Binder design against a Hyphomonas ChaN domain protein

The target is the haem-binding uptake Tiki superfamily ChaN domain-containing protein from Hyphomonas, or possibly one domain of it.

Target sequence: MICIGRCTAAALASLTLGACTTQPDADRAAAACNAPAGWAGVAAAAEGKVLIIGETHGTNEIPDAFARYVCAVSAQGGKTLVLLEYPATFADAISDASDAADPHAVLVSRMQDHWSSRDGRGSAAMLEMVETLIDLRQSGRDLTIEPMDQMTGWPEADSPEALSAWLVAQPPARVQQMREDGMAAKIRDASEGFDRTIVLVGNIHARKAEIDMLPGVRLMAMLIPDAISLFVTDDGGTVWISARGSSTGVSTQYSSNTTRRPANSMALGPDDMPAYPGDLPAYDGYLSVGAVTASPPPLPPADGAH

Starting minibinder sequence: MKTVEELYDELKDEVIEELEEHLEDNPDDKNKLNLYAIAYRTLKKFARKNPDVDPEDVADFVMRLQDLVDDYA

Nothing here was measured; all structures and outcomes are computed predictions.

Variant 1. Consider V58K, which was predicted to worsen binding greatly. Val58, in the binder's third helix, had rested against the target's Ser164. With lysine there, the binder could not be placed on the target with confidence, so the new contacts were unknown. A long, charged side chain may have been hard to fit where a compact, nonpolar one had sat. The starting design was kept.

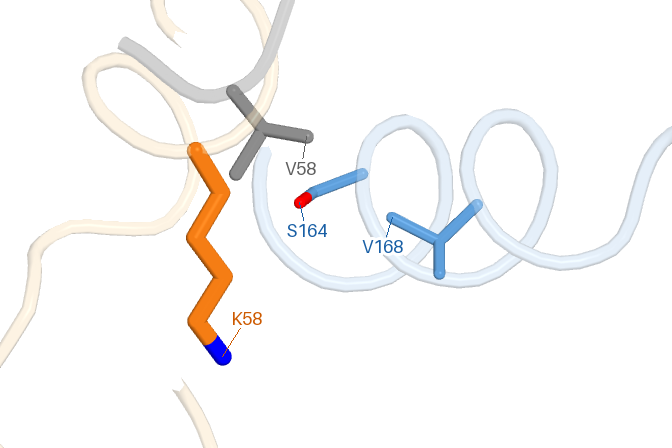
V58K near the target's Ser164 and Val168, with the old side chain in gray, the new one in orange and target residues in blue. Each close-up shows one of several predicted models, with close polar atoms joined by dashes; the description keeps to bonds found in a majority of the models.

Variant 2. Probably, E20D together with Y72N left the binder holding the target more tightly, as modelled. In the first helix, Glu20 had lain against the target's Arg244 and formed a salt bridge with it; the shorter Asp20 kept only the salt bridge. In the third helix, Tyr72 had also leaned on Arg244, whereas Asn72 hydrogen-bonded to the backbone of the target's Ser242. The binder's Ile16 now met Arg244 as well. Smaller polar side chains may have suited this target loop, though neither change could be credited alone. This became the best design so far.

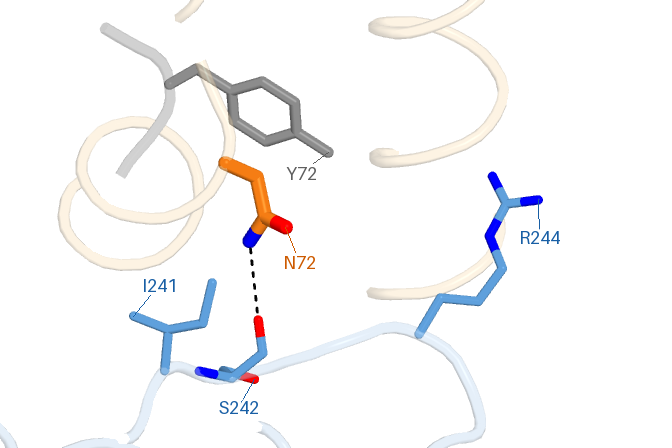
Y72N beside the target's Ile241, Ser242 and Arg244.

Variant 3. Here's my read on M63K: probably no real difference in predicted affinity. Met63, in the binder's third helix, had touched the target's Asp149, Met151 and Arg179. Lys63 kept those contacts, formed a salt bridge with Asp149 and hydrogen-bonded to that residue's backbone, while its own backbone bonded to Arg179. The cost of pulling a charged group out of water may have cancelled the new bonds. Met63 stayed.

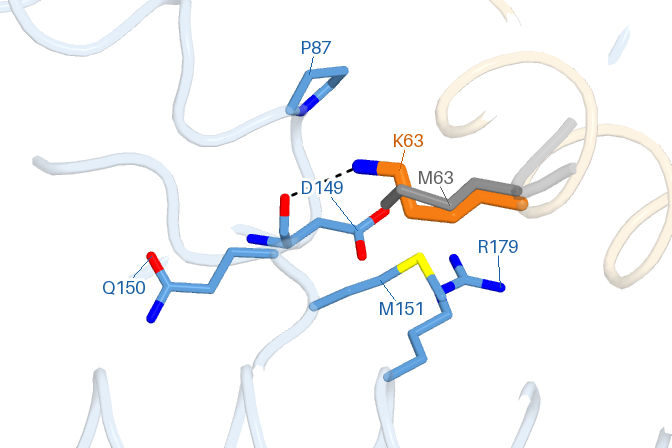
M63K among the target's Asp149, Gln150, Met151 and Arg179.

Variant 4. Consider K32E, which was expected to leave binding about as it was. Lys32, in the binder's second helix, had rested on the target's Met213 and Leu214, with a backbone-to-backbone hydrogen bond to Met213. Glu32 kept the bond and the Met213 contact but lost Leu214. Elsewhere, the binder's Arg64 gained a salt bridge to the target's Asp119. The sign of the charge at position 32 seemed to matter little, as fits a bond made through the backbone. The change was not carried forward.

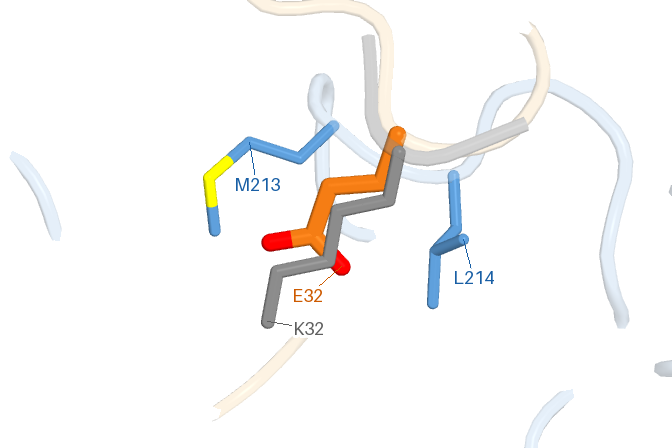
K32E next to the target's Met213 and Leu214.

Variant 5. Probably, K30W with L33I left the binder gripping the target far less tightly in the prediction. Position 30, in a binder loop, only grazed the target's Met213 as either lysine or tryptophan. Leu33, in the second helix, had bridged the target's Pro172, Ala173, Leu214 and Pro215, but Ile33 reached only Ala173 and Pro215. Isoleucine branches closer to the backbone and may have fitted this nonpolar patch poorly, although the tryptophan could have contributed to the loss. Both changes were dropped.

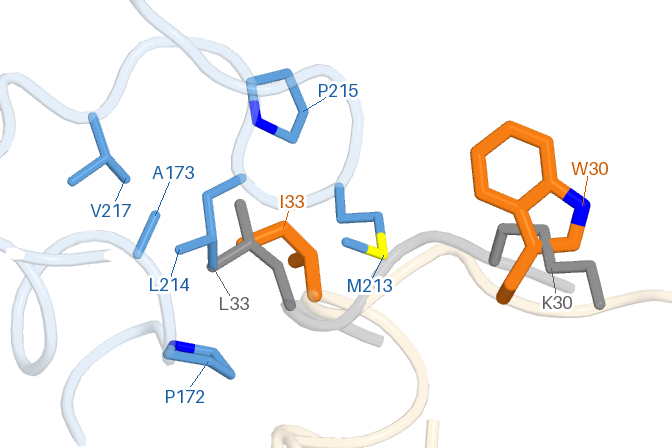
L33I and K30W, with the target's Pro172, Ala173, Met213, Leu214 and Pro215.

Variant 6. Here's my read on K32L: probably a gain in computed affinity. Like the lysine, Leu32 touched the target's Met213 and Leu214 and kept the backbone bond to Met213. These nonpolar neighbours plausibly preferred leucine to either charged residue. Contacts also shifted farther away: the binder's Tyr40 gained the target's Leu167 and its Lys44 gained Ser164 and Ala165, while its Leu43 left Val168 and its Val58 left Ser164. Leu32 joined Asp20 and Asn72 in the best design so far.

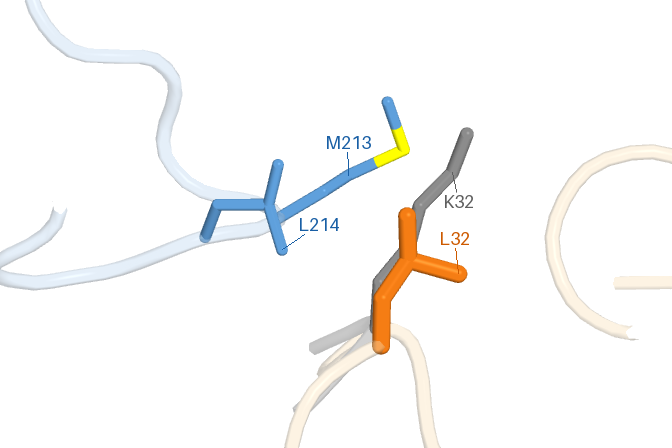
K32L against the target's Met213 and Leu214.

Variant 7. Consider K12L, which was predicted to weaken binding. Lys12, in the binder's first helix, had hydrogen-bonded to the target's Ser242 despite lying near the similarly charged Arg118. Leu12 removed that repulsion and lay against Arg118, but could not make the bond. The binder's Tyr40 and Lys44 also lost their recently gained contacts. The hydrogen bond may have been worth more than the repulsion cost. Lys12 was retained.

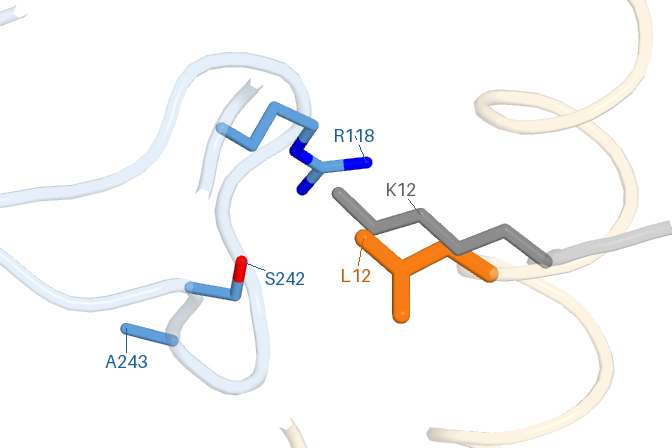
K12L near the target's Arg118, Ser242 and Ala243.

Variant 8. Probably, K44H left the binder holding the target just as tightly, by the computed estimate. In the second helix, both Lys44 and His44 lay against the target's Ser164, Ala165 and Val168. Histidine added a hydrogen bond to Ser164, and the binder's Arg48 gained a salt bridge to the target's Glu161. The contacts did not explain why these additions brought no benefit. Lys44 stayed.

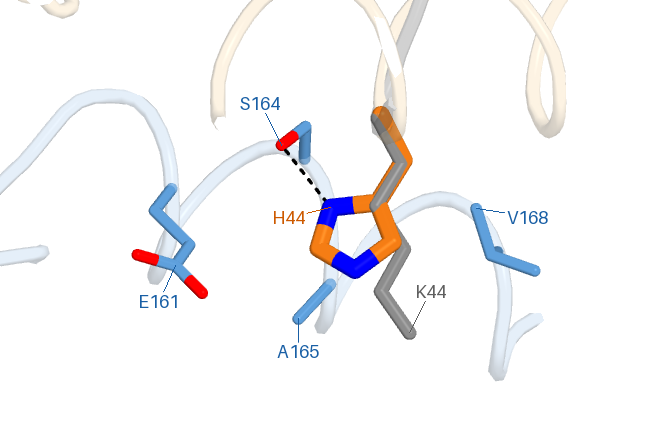
K44H alongside the target's Glu161, Ser164, Ala165 and Val168.

Variant 9. Here's my read on K12D with N72V: probably a large loss in predicted affinity. Aspartate might have paired with the target's Arg118, but Asp12 only brushed it and gave up lysine's hydrogen bond to Ser242. Val72, whose side chain cannot hydrogen-bond, lost the link to the Ser242 backbone and found no lasting contact. The salt bridge from the binder's Asp20 to the target's Arg244 went too. Together the changes appeared to release this target loop, though their shares could not be separated. Neither was kept.

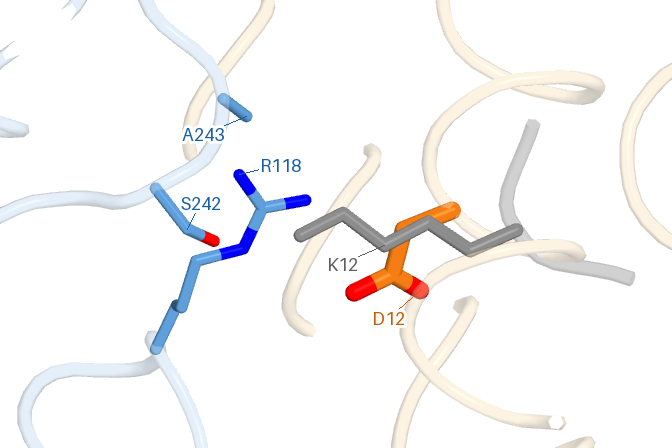
K12D near the target's Arg118, Ser242 and Ala243.

Variant 10. Consider Y40W with D71N, a pair expected to worsen binding greatly. Tyr40, in the binder's second helix, had spanned the target's Leu167 and Val175, while Trp40 touched only Val175. In the third helix, Asn71 rested on the target's Ile241 as Asp71 had. The binder's Tyr36 also moved from the target's Gln176 to Pro172. The larger ring may have disturbed the seating of the second helix, but the lost charge at position 71 could also have mattered. Both changes were set aside.

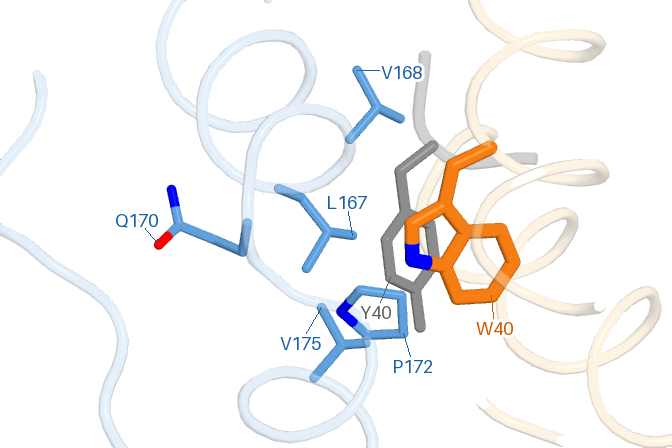
Y40W with the target's Leu167, Val168, Pro172 and Val175.

Variant 11. Probably, L32K with Q66W left the modelled binder attached far less tightly. Lys32 touched the same target residues as leucine but undid an earlier predicted gain. Gln66, in the third helix, had hydrogen-bonded to the target's Arg179; Trp66 lay against Gln176 and Arg179 without that bond. Also lost were the binder's links from Met63 to Arg179, Lys12 to Ser242 and Asp20 to Arg244: two hydrogen bonds and a salt bridge. The reversal probably explained part of the drop, and the bulky ring may have added to it. Leu32 and Gln66 stayed.

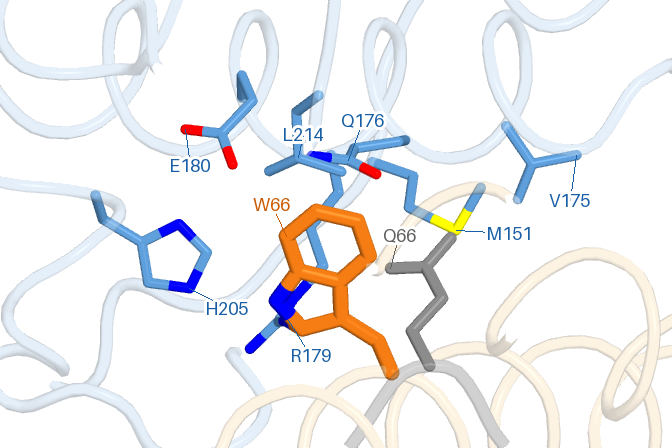
Q66W among the target's Met151, Val175, Gln176 and Arg179.

Variant 12. Here's my read on E6A with M63N: probably a steep fall in computed affinity. Glu6, in the binder's first helix, had lain against the target's Asp303, an acid beside an acid, and Ala6 hardly reached it. Asn63 still touched the target's Arg179 but lost the backbone bond to it, along with the contacts to Asp149 and Met151. Since lysine had been tolerated there, position 63 may have needed length, although this pair did not isolate the cause. Neither change was carried forward.

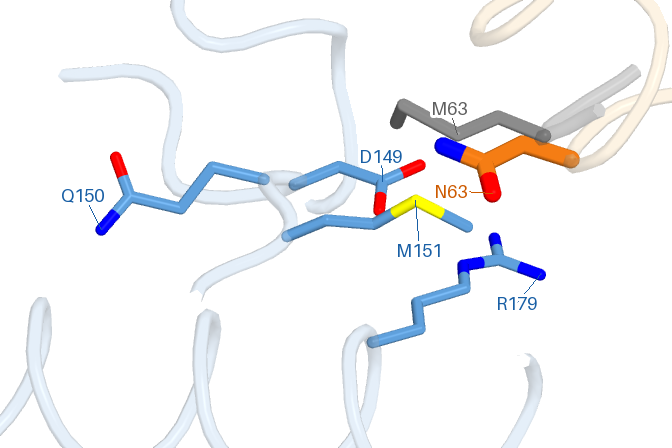
M63N near the target's Asp149, Gln150, Met151 and Arg179.

Variant 13. Consider E6K with I16V, which together were predicted to leave binding much the same. Lys6 removed the like-charge pairing with the target's Asp303 but made no stable contact of its own. Val16, also in the first helix, rested on the target's Arg244 as Ile16 had, while the binder's Asp71 left the target's Ile241. Unless opposing effects cancelled, the Glu6 contact was dispensable, which pointed toward Asn63 as the likelier problem in variant 12. The best design so far was unchanged.

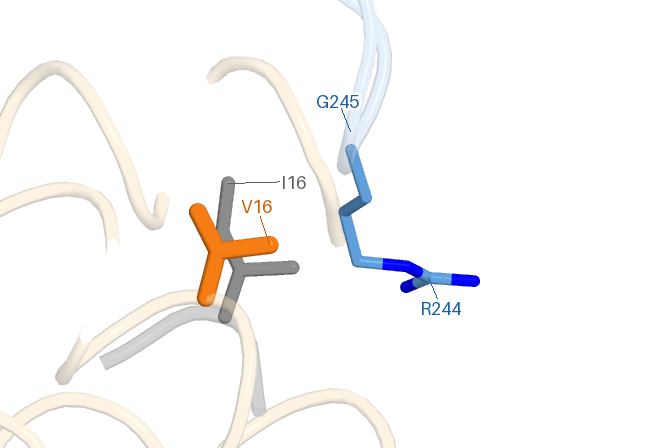
I16V beside the target's Arg244 and Gly245.

Variant 14. Probably, V58I left the binder with a weaker predicted hold on the target. In the best design so far, Val58 sat against the target's Pro160 and Leu163, whereas Ile58 touched Ser164 instead. The binder's Tyr40 lost the target's Leu167, and its Lys12 lost the bond to Ser242. Even one extra carbon may have shifted the binder, which agreed with the tight fit suggested by lysine at this position. Val58 was kept.

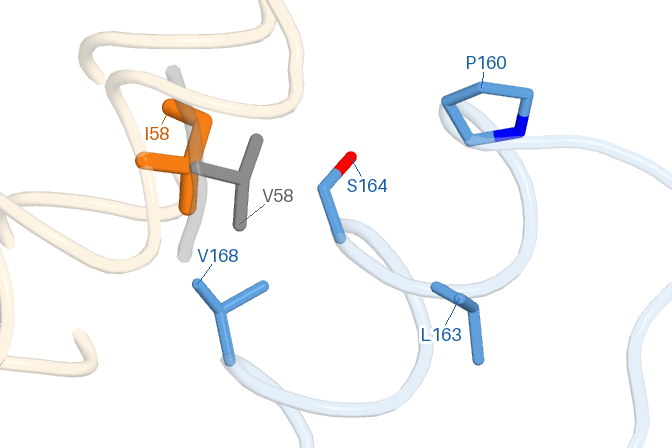
V58I near the target's Pro160, Leu163, Ser164 and Val168.

The best design overall was variant 6, carrying E20D, K32L and Y72N. It was predicted to bind far better than the starting design, and its interface was modelled with confidence.

Final sequence: MKTVEELYDELKDEVIEELDEHLEDNPDDKNLLNLYAIAYRTLKKFARKNPDVDPEDVADFVMRLQDLVDDNA

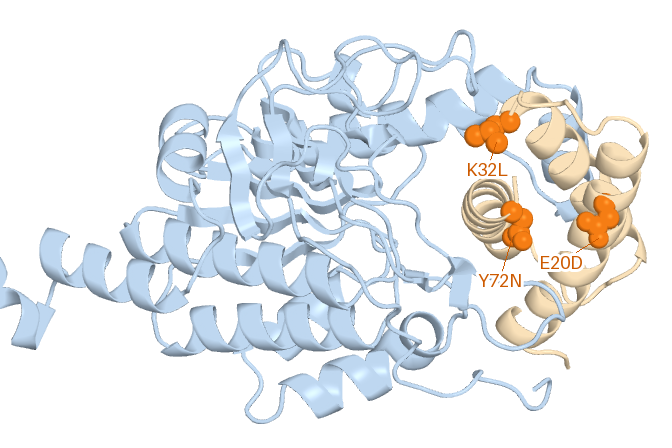
The whole final complex, with the target in pale blue, the binder in pale orange and the side chains that differ from the start as orange spheres.

For this target, the predictions favored closely fitting nonpolar side chains on its nonpolar patches: binder Leu32 on Met213 and Leu214, Leu33 between Pro172 and Pro215, and the small Val58 on Pro160 and Leu163. They also favored keeping binder Tyr40 across Leu167 and Val175, and a long side chain, methionine or lysine, at position 63 to reach Asp149 and Met151. The target's polar groups were best met by binder Lys12 and Asn72 bonding to Ser242, Asp20 pairing with Arg244, and Gln66 bonding to Arg179; binder Asp67, never varied, formed salt bridges with Arg121 and Arg179. Evidence for positions 20, 33, 40, 66 and 72, and for shortening 63, came only from paired changes. The predictions argued against enlarging position 58 or giving up the bonds to Ser242, and less certainly against tryptophan at 40 or 66 and isoleucine at 33. Extra polar bonds at positions 44 and 63 brought no predicted gain.